Our target is a replisome organizer from Ligilactobacillus, or possibly one domain of it: MARKRMISREVIETDNFYSLSKDAQALYLHLNINADDDGFVDNALMTCRMLGIKIAAINELVTLGYLIKVNNGVYLIRHWLLNNNKIPNDRYKESIYKEFLDNNIIYDEESENKIYELREPEEQEQDKH

We start from this antibody Fv: VH: QVQLVQSGAEVKKPGASVKVSCKASGYTFTDVLMHWVRQAPGQGLEWMGYIGPDPSVTKYAQNFQDRVTMTRDTSISTAYMELSRLRSDDTAVYYCARGRVNSYHPRTMDYWGQGTTVTVSS VL: DIVMSQSPSSLSASVGDRVTITCKSSQSTGGNPLEPKNIAWYQQKPGKSPKLLIYWLDRRASGVPDRFSGSGSGTDFTLTISSLQPEDFATYYCQQGDGSVTFGQGTKLEIK

A model of the two together, with the target as the first chain:
């Protein structure tokens, strides 16, 4: 796991981020550091305990679009690709959760829109024409 | 099918309070915002705020900060908006509207209630 | 708060016309990489609730005909109806969702 992670000013210095509770803002920063090379975190509950904050902060981040819930205890940082530069292939460590990314997430590393999006079942079916 | 069904029309006097309900059905009532928007006669849309499944996930528009309270009862999939110290210029249709599912666009409102007419007159 | 200014306030057009409605924000909102496209458009017919047409700047909501399109960047945003139909008589609102929500004042579209 990398000892340093980046966070984009375009994530942090926005009215949307400022509208988060202080607990949720702090949690987001810690989760970004703890994330694997694809942006997954599986220690969010433990991180809340260490910070002395309630698990409601996780729900706030999910509700307001900063985390995508993968399963119980596993989350994906929506703005991961915006926050962190592409990791060179020789240093990249594939997430153990990579199958979720491949099957459920729409993203384009080469566009200005470097945000993970959860694939909607209805939207997927509409596009099949 | 997603439905938002609001409580019936209200007539109030200045200084009173009104509480409008919005019952949701046809989707999983999960980590999704509920917005409240009003529209005075002949006027445009005015956002009042939102509440999440947890009451701590709440934001009020500045103009309503001191007078509005939004609550939610997840056990019956119902959101509430209470506006106090009513004035005649609070006469409007009040809408609840669901924030878009998949949280990336929670401030975009994909389904709207039918509206509740609140008339404030002496 | 960000002010959204719509233009024109009202518009008359014939069936089959291409119609353009514009919206300007008081501050840059659509160019922000975080929320670069946090612009939506709504249609409201008389006596009815608003209906979402466009979200995330240029994505059509489910069931919205492909004659509706959204575009823009920086502070300037546009809703286009490529071939106006009789059922498109309505009032249209733009909306920004950066921090809070604000709506434009509306554009009333009348069909000749």
């Amino acid at each position: 796991m990398a000892r340093k992670r980046m966070i984009s000013r375009e994530v942090i210095e926005t009215d949307n981020f400022y509208s988060l509770s202080k607990d949720a803002q702090a949690l987001y920063l810690h989760l970004n550091i703890n994330a694997d090379d694809d942006g997954f975190v599986d220690n969010a509950l433990m991180t809340c305990r260490m910070l002395g904050i309630k698990i409601a902060a996780i729900n706030e981040l999910v509700t307001l679009g900063y985390l995508i819930k993968v399963n119980n205890g596993v989350y994906l940082i929506r703005h991961w690709l915006l926050n962190n530069n592409k990791i060179p292939n020789d240093r990249y460590k594939e997430s153990i959760y990579k199958e979720f990314l491949d099957n459920n997430i729409i993203y384009d590393e080469e566009s200005e829109n470097k945000i993970y999006e959860l694939r909607e079942p209805e939207e997927q079916e509409q596009d099949k024409h | 099918q997603v439905q938002l069904v609001q409580s019936g029309a209200e007539v109030k006097k200045p200084g009173a309070s009104v509480k409008v309900s919005c019952k949701a059905s046809g989707y999983t009532f999960t980590d999704v915002l509920m917005h409240w928007v009003r529209q005075a006669p002949g006027q445009g849309l005015e956002w009042m705020g939102y509440i999440g499944p947890d009451p701590s996930v709440t934001k009020y528009a500045q103009n309503f900060q001191d007078r509005v309270t939004m609550t939610r009862d997840t056990s019956i999939s119902t959101a509430y908006m209470e506006l106090s110290r009513l004035r005649s210029d609070d006469t409007a249709v009040y809408y609840c509207a669901r924030g878009r599912v998949n949280s990336y666009h929670p401030r975009t409102m994909d389904y709207w209630g039918q509206g509740t007419t609140v008339t404030v007159s002496s | 708060d960000i002010v959204m200014s719509q233009s024109p306030s009202s518009l008359s057009a014939s069936v089959g016309d291409r119609v353009t409605i514009t919206c300007k924000s008081s501050q840059s909102t659509g160019g922000n990489p975080l929320e670069p496209k946090n612009i939506a458009w709504y249609q409201q017919k008389p006596g009815k609730s608003p209906k979402l047409l466009i979200y995330w700047l240029d994505r059509r909501a489910s069931g919205v005909p492909d004659r509706f399109s959204g575009s823009g960047s920086g502070t300037d945003f546009t809703l286009t109806i490529s071939s106006l139909q009789p059922e498109d008589f309505a009032t249209y609102y733009c909306q920004q969702g950066d921090g809070s929500v604000t709506f434009g004042q509306g554009t009333k579209l009348e069909i000749k």

Every structure and effect here comes from computation, not measurement. H: and L: mark the binder's heavy and light chains, target residues have no prefix, and numbering runs sequentially along each chain.

At the outset, H:Leu33, H:Pro53, H:Val57 and H:Pro106 rest on the target helix bearing Glu60, Thr63 and Leu64. CDR-H3 also reaches Arg78 and Asn16, while CDR-L1 lies against Glu10, Val11 and Leu82.

What is the binding outcome of changing H:Arg100 to Asn and H:Val101 to Lys, two CDR-H3 residues without a steady target contact? No meaningful shift is predicted. The pose moves, but neither replacement finds a partner, so the starting design remains the current lead.

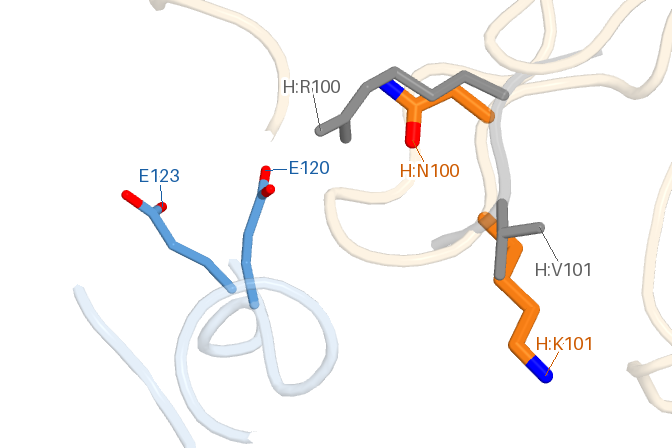
H:Arg100 to Asn and H:Val101 to Lys are shown with Glu120 and Glu123, old side chains in gray, new ones in orange and target residues in blue. In every panel, a dashed line is a polar contact in that particular model; the text follows the consensus of the predictions, so the two can differ.

Does changing H:Arg100 to Tyr and H:Tyr104 to Asp sacrifice binding strength, given that H:Tyr104 leans on Arg78 and Ile115? No, predicted strength is preserved, and the current lead stays. H:Tyr100 grazes Glu120, while H:Asp104 keeps Arg78 and loses Ile115. Attraction to the arginine may offset the lost packing.

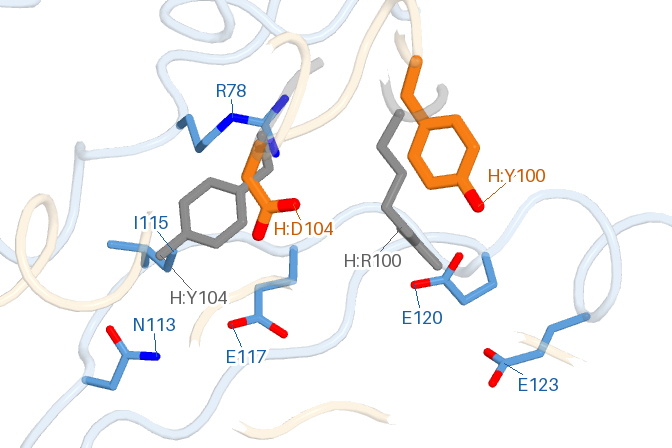
H:Tyr104 to Asp and H:Arg100 to Tyr are shown with Arg78, Ile115 and Glu120.

Is binding diminished with H:Asp31 to Asn and L:Pro33 to Ile, where the aspartate brushes Val62 and Thr63 and the proline sits against Glu10? No, it is predicted to be enhanced, and this mutant becomes the current lead. H:Asn31 still touches only lightly, but L:Ile33 adds a backbone hydrogen bond to Glu10. Unlike proline, isoleucine has a backbone NH to donate, which may help, though neither change is tested alone.

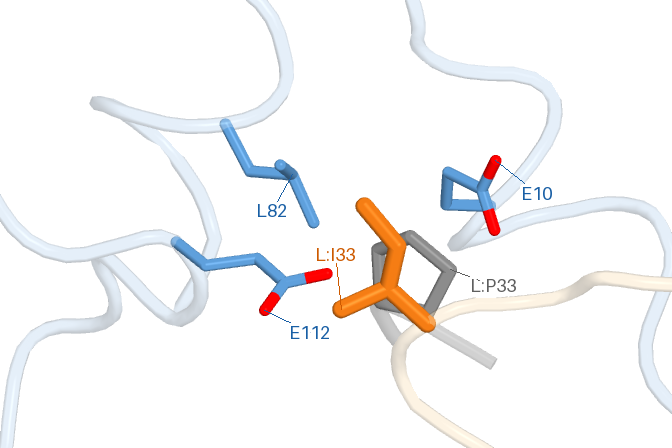
L:Pro33 to Ile is shown with Glu10, Leu82 and Glu112.

What comes of H:His105 to Phe with L:Glu35 to Lys? The histidine has no steady partner; the glutamate touches Thr14 and hydrogen-bonds to the backbone of Asp15, despite their like charges. Predicted binding hardly moves, so neither change is kept. H:Phe105 remains unengaged, and L:Lys35 forms a salt bridge with Glu112, perhaps cancelled out by CDR-L1 losing backbone hydrogen bonds with Glu10 and packing against Leu82.

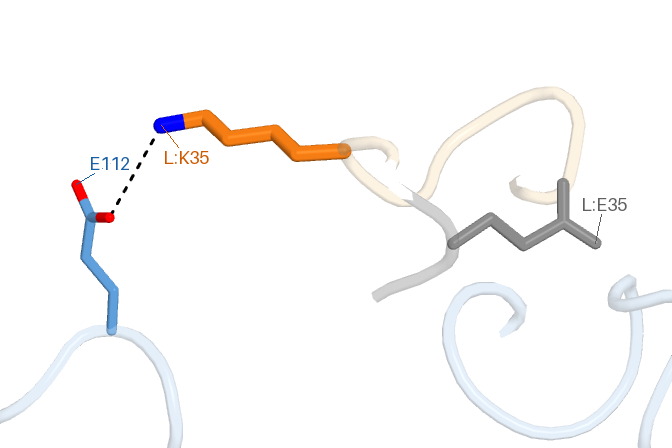
L:Glu35 to Lys is shown with Glu112, the old binder laid onto the new pose.

Do H:Thr28 to Tyr and L:Lys37 to Gln sacrifice strength, when the threonine has no lasting contact and the lysine rests on Asn113? Yes, predicted strength falls sharply. The mutant cannot be placed reliably on the target, so contacts offer no explanation.

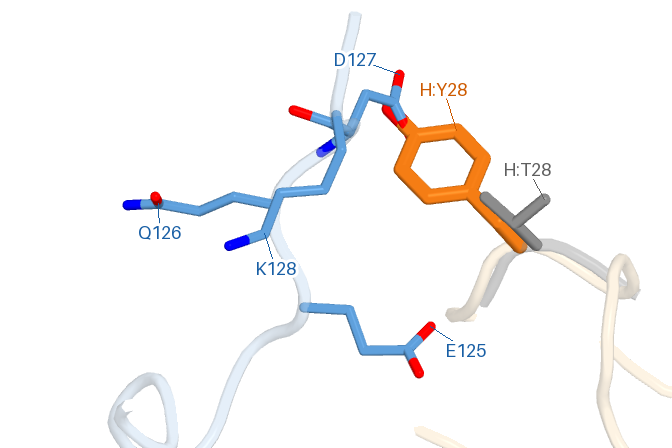
H:Thr28 to Tyr is shown with Glu125 through Lys128, the mutant laid onto the earlier design's pose.

Is binding diminished by H:Tyr104 to Ala, which removes a ring now lying against Gly65, Tyr66, Arg78 and His79? No, predicted binding is greatly enhanced, making this the current lead. Alanine keeps only Arg78, and the backbone of L:Gly97 gains a hydrogen bond to Asn16. A small, neutral side chain probably lets the loops settle better. The earlier aspartate was also smaller than tyrosine, but it was charged and came with another change.

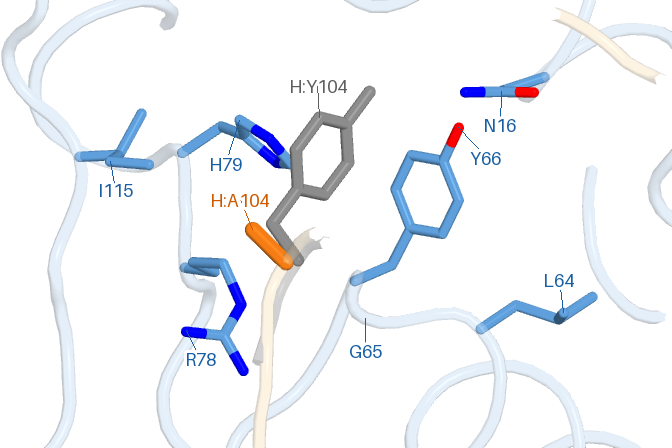
H:Tyr104 to Ala is shown with Gly65, Tyr66, Arg78 and His79.

What happens with H:Leu33 to Ala and H:Arg107 to Ser? The leucine covers Thr63 and Leu64, and the arginine hydrogen-bonds to Asn16 and Ser19. A large reduction in binding is predicted, with no dependable pose. Shortening both side chains plausibly removes two supports at once, though we cannot divide the blame.

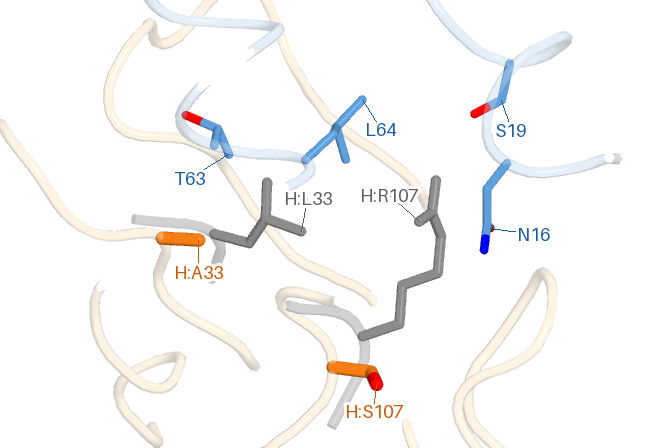
H:Arg107 to Ser and H:Leu33 to Ala are shown with Asn16, Ser19, Thr63 and Leu64.

Do H:Asn102 to Glu and L:Asn32 to Thr cost strength, when the first asparagine touches Leu118 and the second hydrogen-bonds to both the backbone and side chain of Glu10? Yes, the predicted cost is large. The binder shifts, with H:Glu102 against Pro121 and L:Thr32 merely skimming Thr14. L:Ile33 also loses its bond to Glu10, so the release of that residue is a likely contributor.

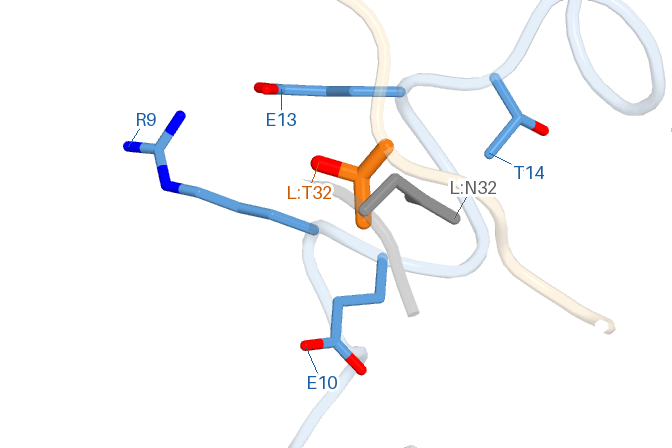
L:Asn32 to Thr is shown with Arg9, Glu10, Glu13 and Thr14.

Is binding diminished with H:Tyr50 to Ile and H:Arg100 to His? The tyrosine just reaches Leu64, and in the current lead the arginine forms a salt bridge with Glu120. Yes, predicted binding is much diminished. H:Ile50 still grazes Leu64, but the bridge disappears and the pose moves. The earlier replacements of H:Arg100 may have been tolerated because there was then no bridge to lose.

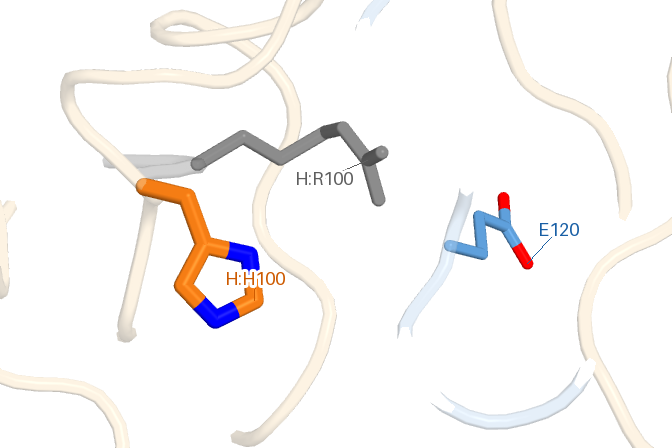
H:Arg100 to His is shown with Glu120.

What is the outcome of H:Ser56 to Leu with H:Arg100 to Asp, where the serine brushes Glu60 and the arginine pairs with Glu120? Predicted binding drops steeply. In the altered pose, neither new residue holds the target, and CDR-L1 loses hydrogen bonds to Glu10. Aspartate cannot replace a positive partner for Glu120 and may repel it, although the leucine could also contribute.

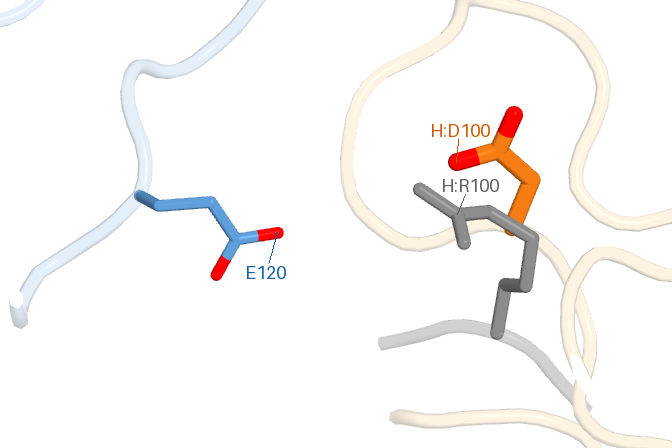
H:Arg100 to Asp is shown with Glu120.

Is strength sacrificed by L:Ile33 to Asn and L:Asp98 to Pro, given that the isoleucine holds Glu10 and the aspartate lightly touches Asp15 and Asn16? Yes, much predicted strength is lost. The binder moves, leaving L:Asn33 scarcely touching Glu10 and L:Pro98 grazing Asn16. A polar side chain may pack less well than isoleucine, and proline may constrain CDR-L3.

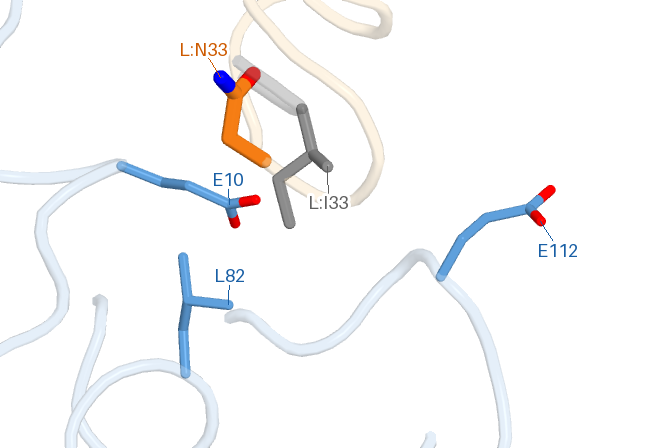
L:Ile33 to Asn is shown with Glu10, Leu82 and Glu112.

Is binding diminished with H:Leu33 to Ile, at the contact with Thr63 and Leu64, and L:Ile33 to Asp, at the contact with Glu10? Yes, computed binding is far weaker. The pose shifts, H:Ile33 retains only Thr63, and L:Asp33 has no steady partner. Repulsion from Glu10 is plausible, and both polar replacements of L:Ile33 fit a preference for nonpolar packing there, though neither came alone.

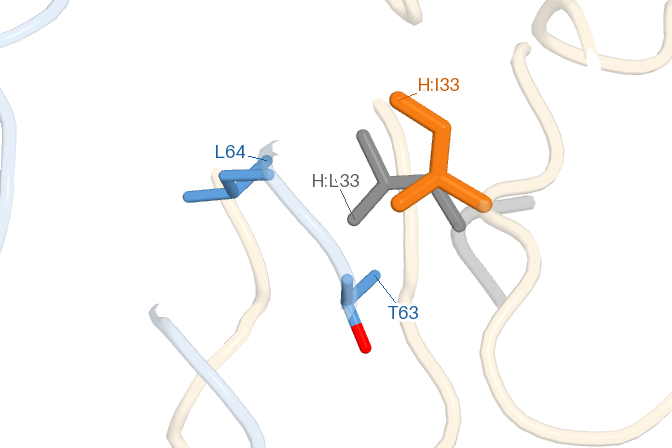
H:Leu33 to Ile is shown with Thr63 and Leu64.

What follows from H:Val57 to Ile and L:Asn38 to Gln, where the valine lies on Glu60 and Leu64 and the asparagine skims Asn16? An improvement is predicted, and both changes enter the current lead. Each residue keeps its partners, while L:Asp98 gains a hydrogen bond to the backbone of Asn16 and H:Arg107 stops packing against that residue. Slightly longer side chains may fit more snugly, but the contacts do not settle why.

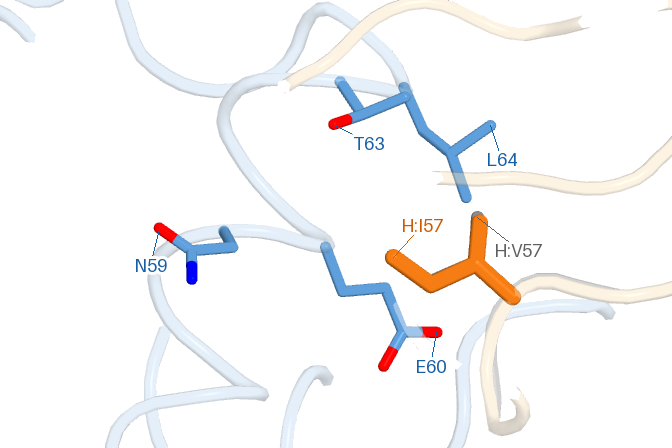
H:Val57 to Ile is shown with Asn59, Glu60, Thr63 and Leu64.

Do H:Ser103 to Lys and L:Asp98 to Asn sacrifice strength? The serine's backbone hydrogen-bonds to Arg78, while the aspartate bonds to the backbones of Asp15 and Asn16, close to the negative charge of Asp15. No, predicted strength improves, and both changes are kept. H:Lys103 forms a salt bridge with Glu120 and a hydrogen bond to the backbone of Leu118, while L:Asn98 touches Asp15 and Asn16 only lightly. Added attraction and relieved repulsion may both contribute.

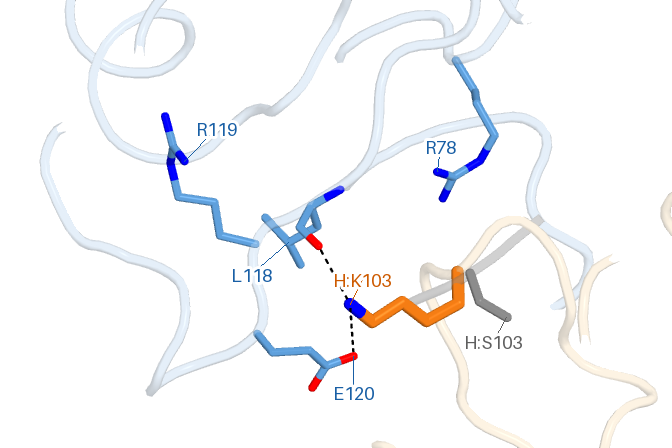
H:Ser103 to Lys is shown with Arg78, Leu118, Arg119 and Glu120.

This mutant is the best of the series and is predicted to bind far better than the start. It carries H:Asn31, H:Ile57, H:Lys103, H:Ala104, L:Ile33, L:Gln38 and L:Asn98: VH: QVQLVQSGAEVKKPGASVKVSCKASGYTFTNVLMHWVRQAPGQGLEWMGYIGPDPSITKYAQNFQDRVTMTRDTSISTAYMELSRLRSDDTAVYYCARGRVNKAHPRTMDYWGQGTTVTVSS VL: DIVMSQSPSSLSASVGDRVTITCKSSQSTGGNILEPKQIAWYQQKPGKSPKLLIYWLDRRASGVPDRFSGSGSGTDFTLTISSLQPEDFATYYCQQGNGSVTFGQGTKLEIK

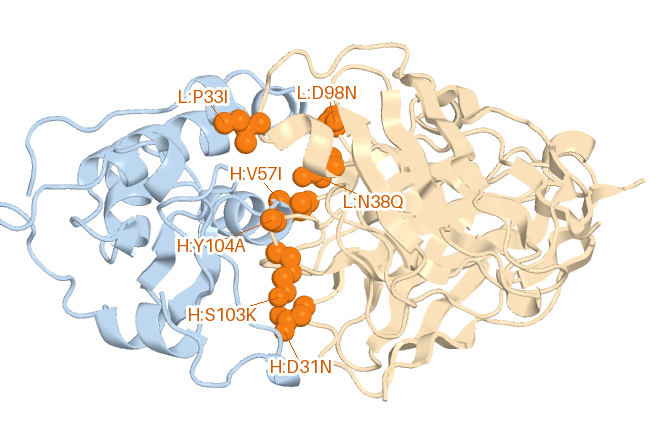
The whole final complex shows the target in pale blue and the binder in pale orange, with side chains that differ from the start as orange spheres.

So what does this target want from a binder? The predictions favor nonpolar side chains at H:33, H:57 and H:106 against the helix carrying Thr63 and Leu64, and positive ones at H:100 and H:103 facing Glu120. Beside Arg78 they favor a small, neutral residue at H:104, the only preference isolated by a single change. Around Glu10, Val11 and Leu82, they favor a hydrogen-bonding asparagine at L:32 followed by hydrophobic residues at L:33 and L:34. The best design also has hydrogen bonds from H:Asn102 to Val62, Lys69 and Arg78, and from H:Arg107 and the CDR-L3 backbone to Asn16.

The predictions argue against tyrosine's bulk at H:104. More tentatively, since those changes came in pairs, they also argue against polar residues at L:33, a negative charge at L:98 beside Asp15, shortening H:Leu33 and H:Arg107 together, and removing H:Arg100 once it pairs with Glu120.